Q: The target is an acyl carrier protein from Paenibacillus.

Target sequence: MDQNHLYKIIRETVSLYIEEYDDDTNLLGITPVRNIIYILSDLEKGLSFVIDDFFINEVKQFSIDNLCKVIPKYLFQTANN

Starting nanobody, numbered sequentially: QVQLVESGGGLVQAGGSLRLSCAASGFTSEILGYHWYRQAPGKEREWVAAINADGRVRHYADSVKGRFTISRDNAKNTVYLQMNSLKPEDTAVYYCNVIALDPEVGFQRYWGQGTQVTVSS

Predicted structure:
């Protein structure tokens, strides 16, 4: 999966719960935590991963830009499957 | 305040089964997922299995796939690891790890104290 496709998946998922944002917006600051949980759960299902210590250490802000940087490293670096 | 208590470890012969439990209590934040890790003497801790918040995603290390099953009981806030067809190589201290999200502090991680599993040949 290339980065443009990943950006599309992440933006589409975020847009189900949040109407206004930029790719560098910290989503934790603009929506209730419940929506962050829904976004994460949908991404985990759609991309077949579960967040862990690596995710927490690498995602400093919960933004689309940071998710697009971290998720591929997470998927490629671990024997998750 | 926050506590993770693993149980269910013990001594078992190769080919046997054990069921580990991790009871989570005292959380004021939302639990995002559970992981099991293990550490054998003289080795680095290795990841074993994961289940996400709503239970829709489950993953296993290749070394345990087909033999171990992770599950959760939402009513008891407890995660389980059913370990079947145990091998001496499965001997380790098994640790529960919880990832949570707090609206004020952000992402948090918690570790249990571990439970010993010993598989004799």

A: Every structure and outcome here is computed, not measured.

Q: Relative to the starting design, is Ile99Thr/Arg109Lys a tighter or a looser binder?

A: Far looser, by prediction. Binder Ile99 rests against target Ile51, Asp52 and Ile56, while Arg109 forms a salt bridge with target Asp53. The candidate has no reliable modelled placement, so neither mutation can be singled out.

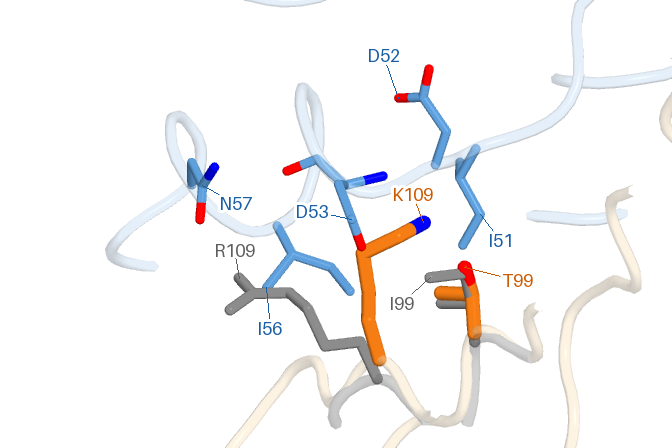
Ile99Thr/Arg109Lys laid onto the earlier pose near target Ile51, Asp53 and Ile56, with old side chains gray, new ones orange and target residues blue. Each close-up shows one of several predicted models, with close polar atoms joined by dashes; a bond that most other predictions lack is treated as absent in the text.

Q: Is Asp102Ser/Pro103Ser an upgrade?

A: Yes, a predicted upgrade, and it becomes the running best. Binder Asp102 has no steady contact and Pro103 leans on target Val33, which both serines only graze. These contacts don't explain the gain.

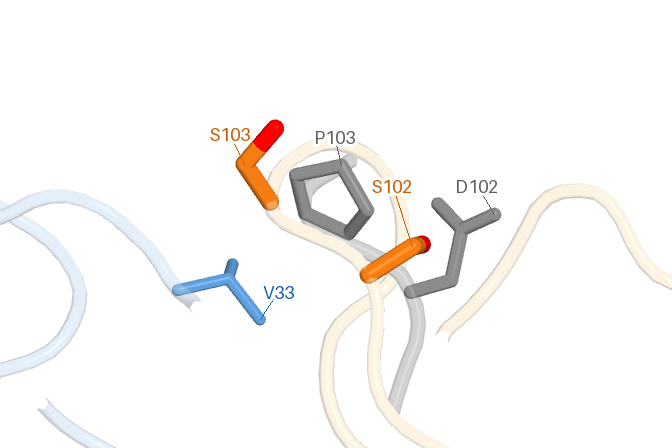
Asp102Ser/Pro103Ser beside target Val33.

Q: Would Gly33Lys tighten or loosen the grip?

A: Loosen it, in the model. Unlike glycine, lysine reaches target Ile51 and forms a salt bridge with Glu44. But binder Asn52 loses its hydrogen bond to that glutamate, and binder Ala50 leaves target Val50, suggesting that lysine displaces a better arrangement.

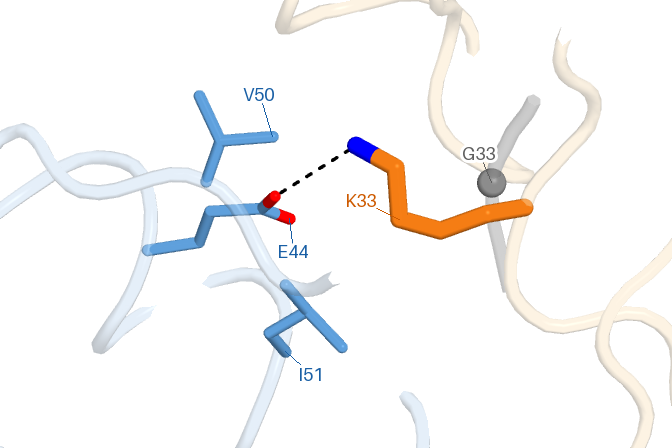
Gly33Lys with target Glu44, Val50 and Ile51.

Q: Tell me if Asn52Tyr compromises binding.

A: Yes, predicted binding suffers badly. Asparagine hydrogen-bonds to target Glu44 and touches Val50, whereas tyrosine yields no trustworthy pose. Its ring may be too bulky here.

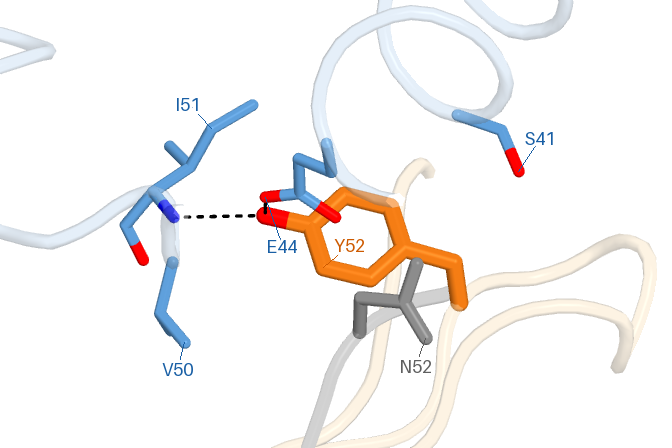
Asn52Tyr with target Ser41, Glu44 and Val50.

Q: Is Arg56Ala/Gln108Trp tighter or looser than the running best?

A: Looser, as computed. Alanine keeps contact with target Lys45 but gives up the salt bridge to Asp42 and the hydrogen bond to Ser41's backbone. Binder His59 also loses its bond to target Ser48. Either residue at binder position 108 merely brushes target Ile56.

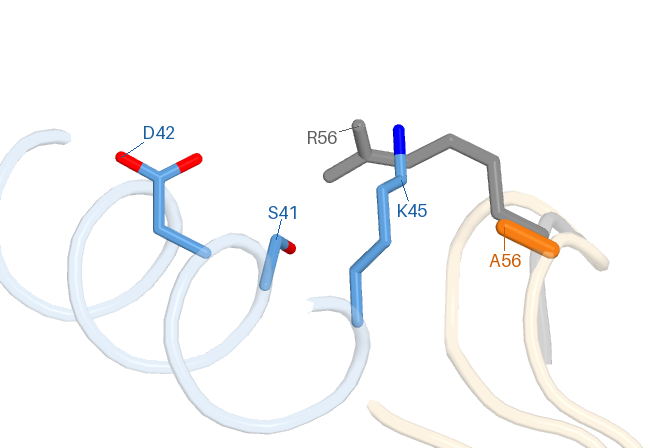
Arg56Ala with target Ser41, Asp42 and Lys45.

Q: Is Asp54Leu/Ile99Leu/Leu101Val/Arg109Ser an upgrade?

A: Yes, predicted binding improves, and all four carry forward. In CDR2, Asp54 hardly reaches target Ser41, while leucine lies against Ile37, Tyr38 and Ser41. In CDR3, Leu99 keeps isoleucine's partners, Val101 retains only target Leu28, and Ser109 holds target Asp53 by a hydrogen bond in place of a salt bridge. Covering more hydrophobic helix surface plausibly helps, though this candidate isolates no mutation.

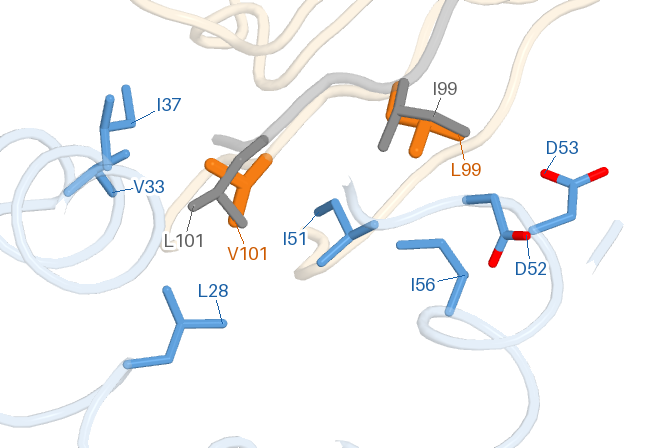
Ile99Leu and Leu101Val with target Leu28, Val33, Ile51 and Ile56.

Q: Would Asn52Thr/Val57Leu/Leu99Gln/Ser103Arg tighten or loosen the grip?

A: It is expected to loosen it. Thr52 lacks asparagine's hydrogen bonds to target Ser41 and Glu44, Leu57 loses target Glu44 and Val50, and Gln99 loses target Ile51. New hydrogen bonds from binder Ala53, Gln99 and Arg103 apparently don't compensate.

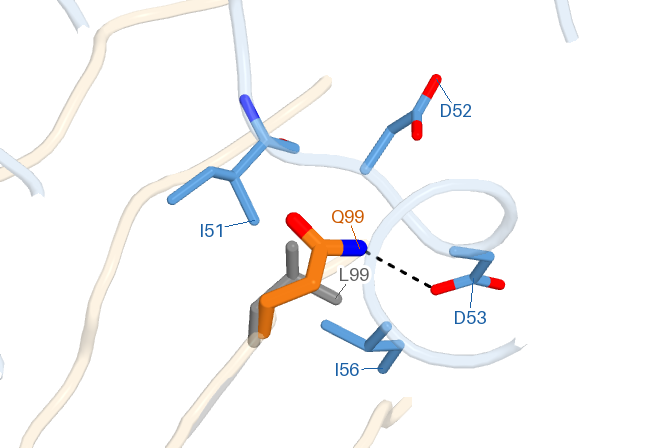
Leu99Gln with target Ile51, Asp52, Asp53 and Ile56.

Q: Tell me if Arg56Asn compromises binding.

A: It doesn't; it strengthens predicted binding and joins the running best. The salt bridge to target Asp42 disappears, and asparagine only skims Lys45. The contacts leave the gain unexplained, but that bridge looks dispensable here.

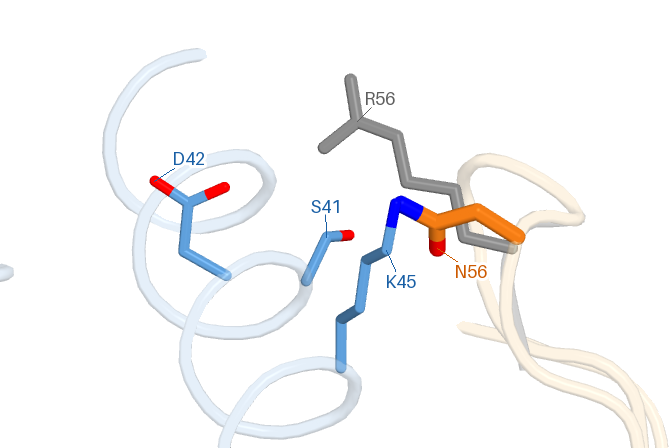
Arg56Asn with target Ser41, Asp42 and Lys45.

Q: Is Asn52Arg a tighter or a looser binder?

A: Looser, by prediction. Arginine replaces the hydrogen bond to target Glu44 with a salt bridge and bonds to Ile51's backbone. However, binder Leu32, Ala50 and Leu54 lose target Ile51, Val50 and Ser41 respectively, so the longer side chain may disturb its neighbours.

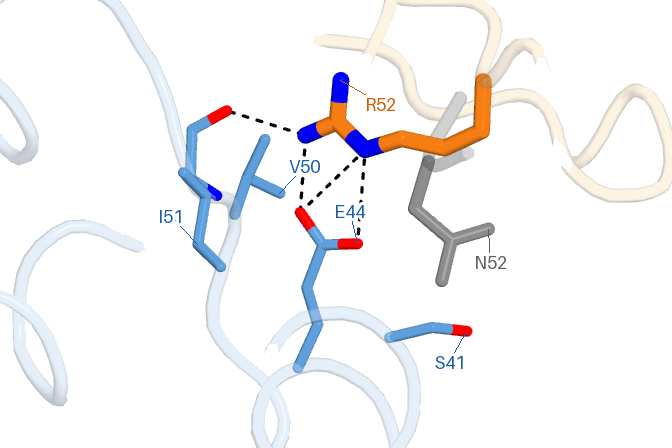
Asn52Arg with target Glu44, Val50 and Ile51.

Q: Is Gly33Lys an upgrade on the current running best?

A: No, a modelled downgrade again. Lysine pairs with target Glu44 while binder Asn52 loses its bond there, and binder Leu32 and Ala50 come off target Ile51 and Val50.

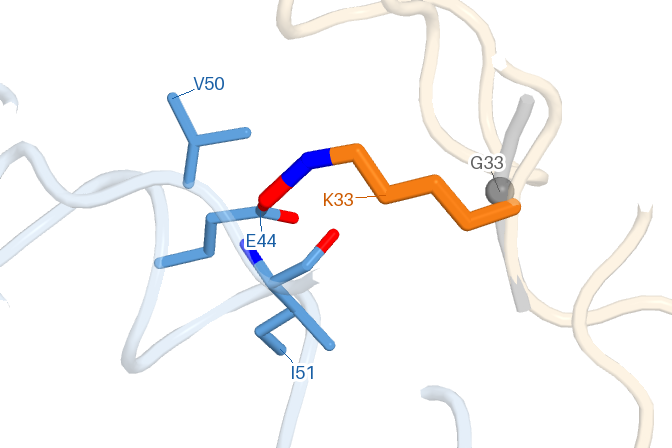
Gly33Lys beside target Glu44, Val50 and Ile51.

Q: Would Ile31Leu tighten or loosen the grip?

A: Neither, the model suggests, so Ile31 stays. This CDR1 residue only grazes target Ile37, and leucine makes no steady contact, as fits a peripheral position.

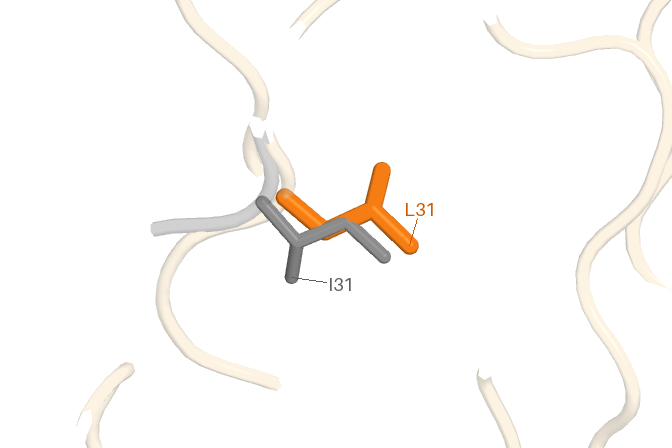
Ile31Leu, with no target residue close enough to draw.

Q: Tell me if Glu30Asp/Gly33Lys compromises binding.

A: Yes, severely, in the prediction. Asp30 keeps glutamate's contacts with target Val33 and Ile37, while Lys33 again takes target Glu44 from binder Asn52. The contacts don't show why the pair fares worse than lysine alone.

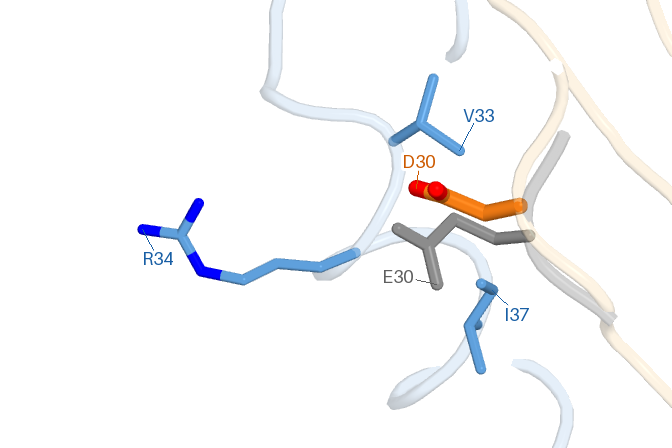
Glu30Asp with target Val33, Arg34 and Ile37.

Q: Is Leu32Ile/Leu54Phe/Asn97Ser/Ser103Gly tighter or looser?

A: Much looser, as computed. Phe54 adds target Ile37, but Ile32 loses target Ile51, and binder Asn52 loses its Glu44 bond and Val50 contact. Binder positions 97 and 103 contribute little contact before or after. Disruption around Asn52 may matter, but no single mutation can be blamed.

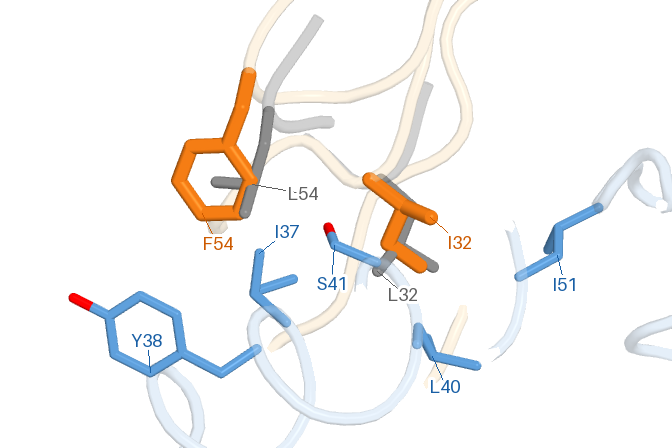
Leu54Phe and Leu32Ile with target Ile37, Tyr38, Leu40 and Ile51.

Q: Is Glu30Asp/Gly33Lys/Ala53Gly/Arg58Thr an upgrade?

A: No, a predicted downgrade. Asp30 keeps the same partners, and neither Gly53 nor Thr58 steadily touches the target. Lys33's salt bridge to target Glu44 once more accompanies the loss of binder Asn52's hydrogen bond.

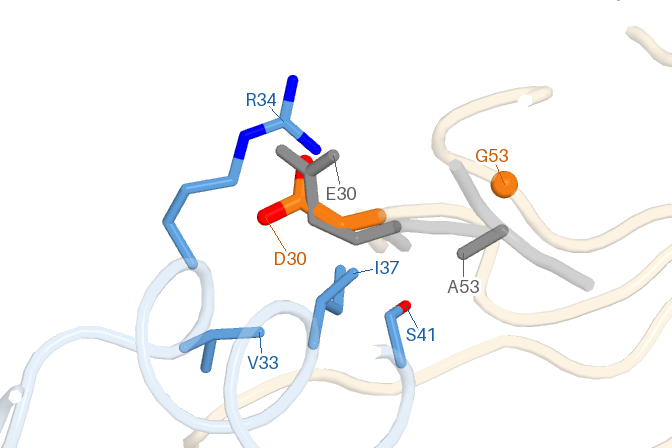
Glu30Asp and Ala53Gly with target Val33, Ile37 and Ser41.

Q: Would Glu30Met/His35Lys/Val57Trp/Ser109His tighten or loosen the grip?

A: Loosen it greatly, by prediction. In the running best, His35 bonds to target Ile51's backbone, Ser109 bonds to target Asp53, and Val57 nestles among target Glu44, Lys45 and Val50. Tryptophan might crowd that spot, but with no dependable pose the cause stays open.

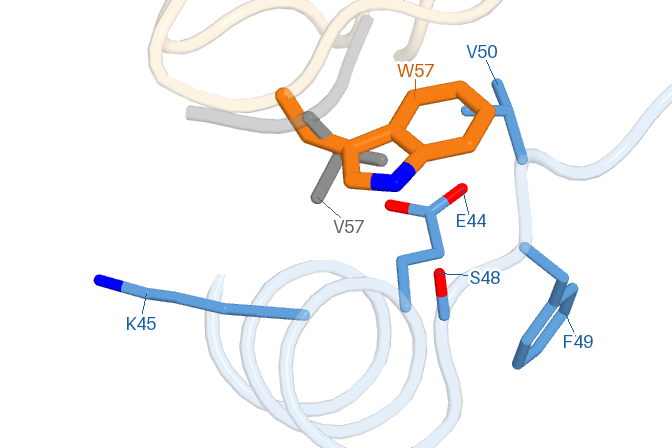
Val57Trp laid onto the earlier pose near target Glu44, Lys45 and Val50.

Q: Tell me if Ser103Gln compromises binding.

A: No, predicted binding is about the same, and Ser103 stays. Serine just brushes target Val33, whereas glutamine hydrogen-bonds to the target backbone at Leu28, Thr31 and Val33. Those bonds may only repay the cost of shedding water and fixing a flexible side chain.

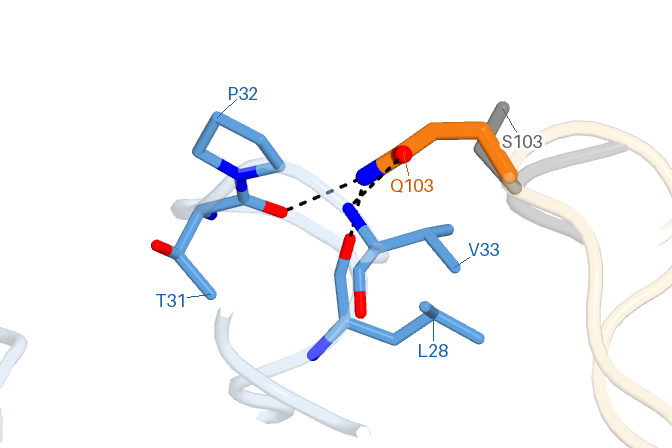
Ser103Gln with target Leu28, Thr31 and Val33.

Q: Is Leu54Ser a tighter or a looser binder?

A: Looser, in the model. Leucine covers target Tyr38 and Ser41, while serine scarcely reaches Ser41. This single mutation supports the value of a larger, hydrophobic side chain against that helix.

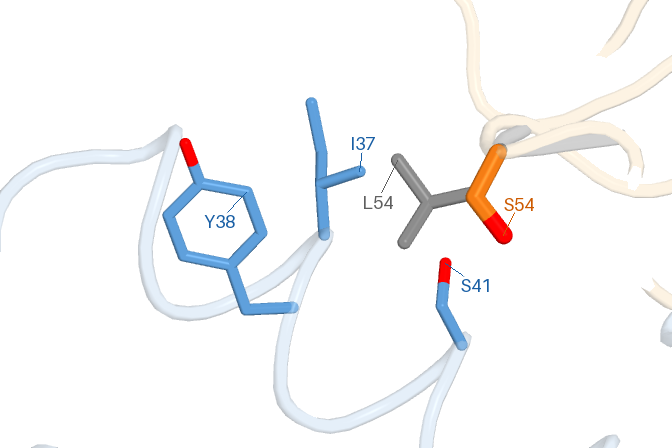
Leu54Ser with target Ile37, Tyr38 and Ser41.

Q: Is Asn52Tyr/Leu54Val/Val57Ser/Phe107His an upgrade?

A: No, a steep predicted downgrade, with no reliable pose. Binder Phe107 sits against target Phe55, Ile56 and Phe62, a greasy patch that probably suits histidine less. But Asn52Tyr is very damaging alone in an earlier candidate, so the other mutations' costs are unknown.

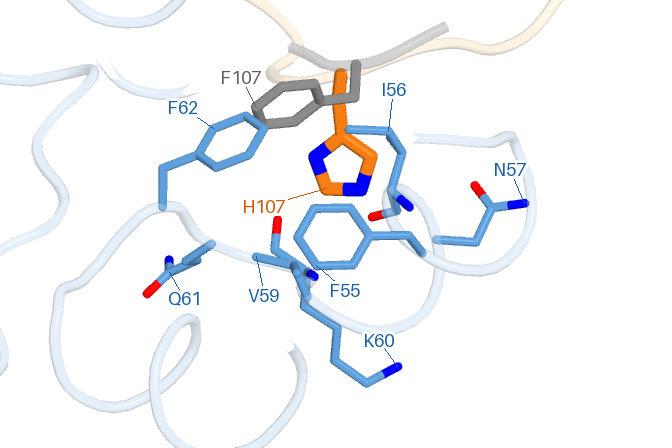
Phe107His with target Phe55, Ile56 and Phe62.

Q: Would His35Trp tighten or loosen the grip?

A: Loosen it sharply, as modelled. Tryptophan keeps the bond to target Ile51's backbone and adds packing against Val50 and Ile51. Yet binder Phe107 loses target Phe55, and binder Trp111 loses its bond to target Asp53, suggesting that the larger ring shifts the interface.

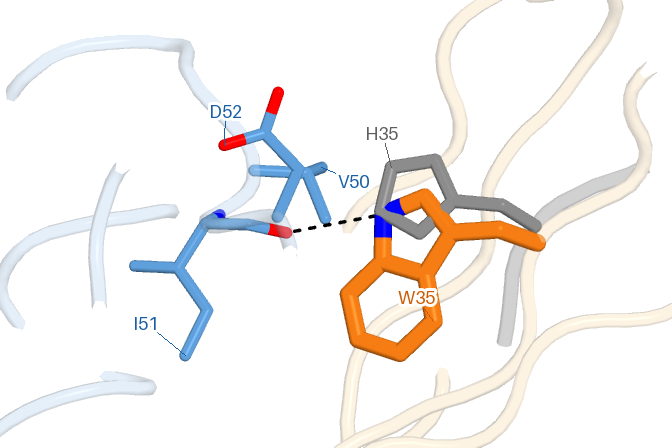
His35Trp with target Val50, Ile51 and Asp52.

Q: Which design is best overall?

A: The one carrying Asp54Leu/Arg56Asn/Ile99Leu/Leu101Val/Asp102Ser/Pro103Ser/Arg109Ser. It is predicted to bind far better than the start, with a confidently modelled interface.

Final sequence: QVQLVESGGGLVQAGGSLRLSCAASGFTSEILGYHWYRQAPGKEREWVAAINALGNVRHYADSVKGRFTISRDNAKNTVYLQMNSLKPEDTAVYYCNVLAVSSEVGFQSYWGQGTQVTVSS

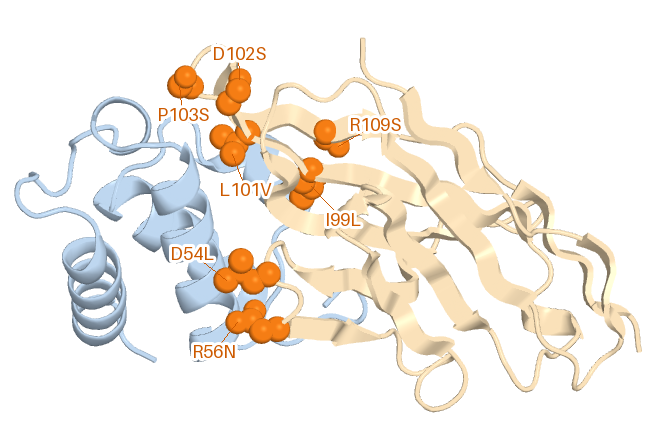
The final complex, with the target pale blue, the binder pale orange and side chains that differ from the start as orange spheres.

Q: What does this target want from a binder?

A: The predictions favor hydrophobic side chains at several binder positions: Leu32 on target Leu40 and Ile51, Leu54 on target Tyr38, Ala50 and Val57 on target Val50, Leu99 on target Ile51, and Phe107 on target Phe55, Ile56 and Phe62. Of these, only Leu54 is tested alone.

They also favor compact hydrogen-bonding residues, especially Asn52 for target Glu44 and His35 for target Ile51's backbone, while Ser109 and Trp111 meet target Asp53. They argue against lysine at binder position 33 and bulky replacements at 52 or 35. An added salt bridge or hydrogen bond is no guarantee of better predicted binding, particularly when neighbouring contacts are lost.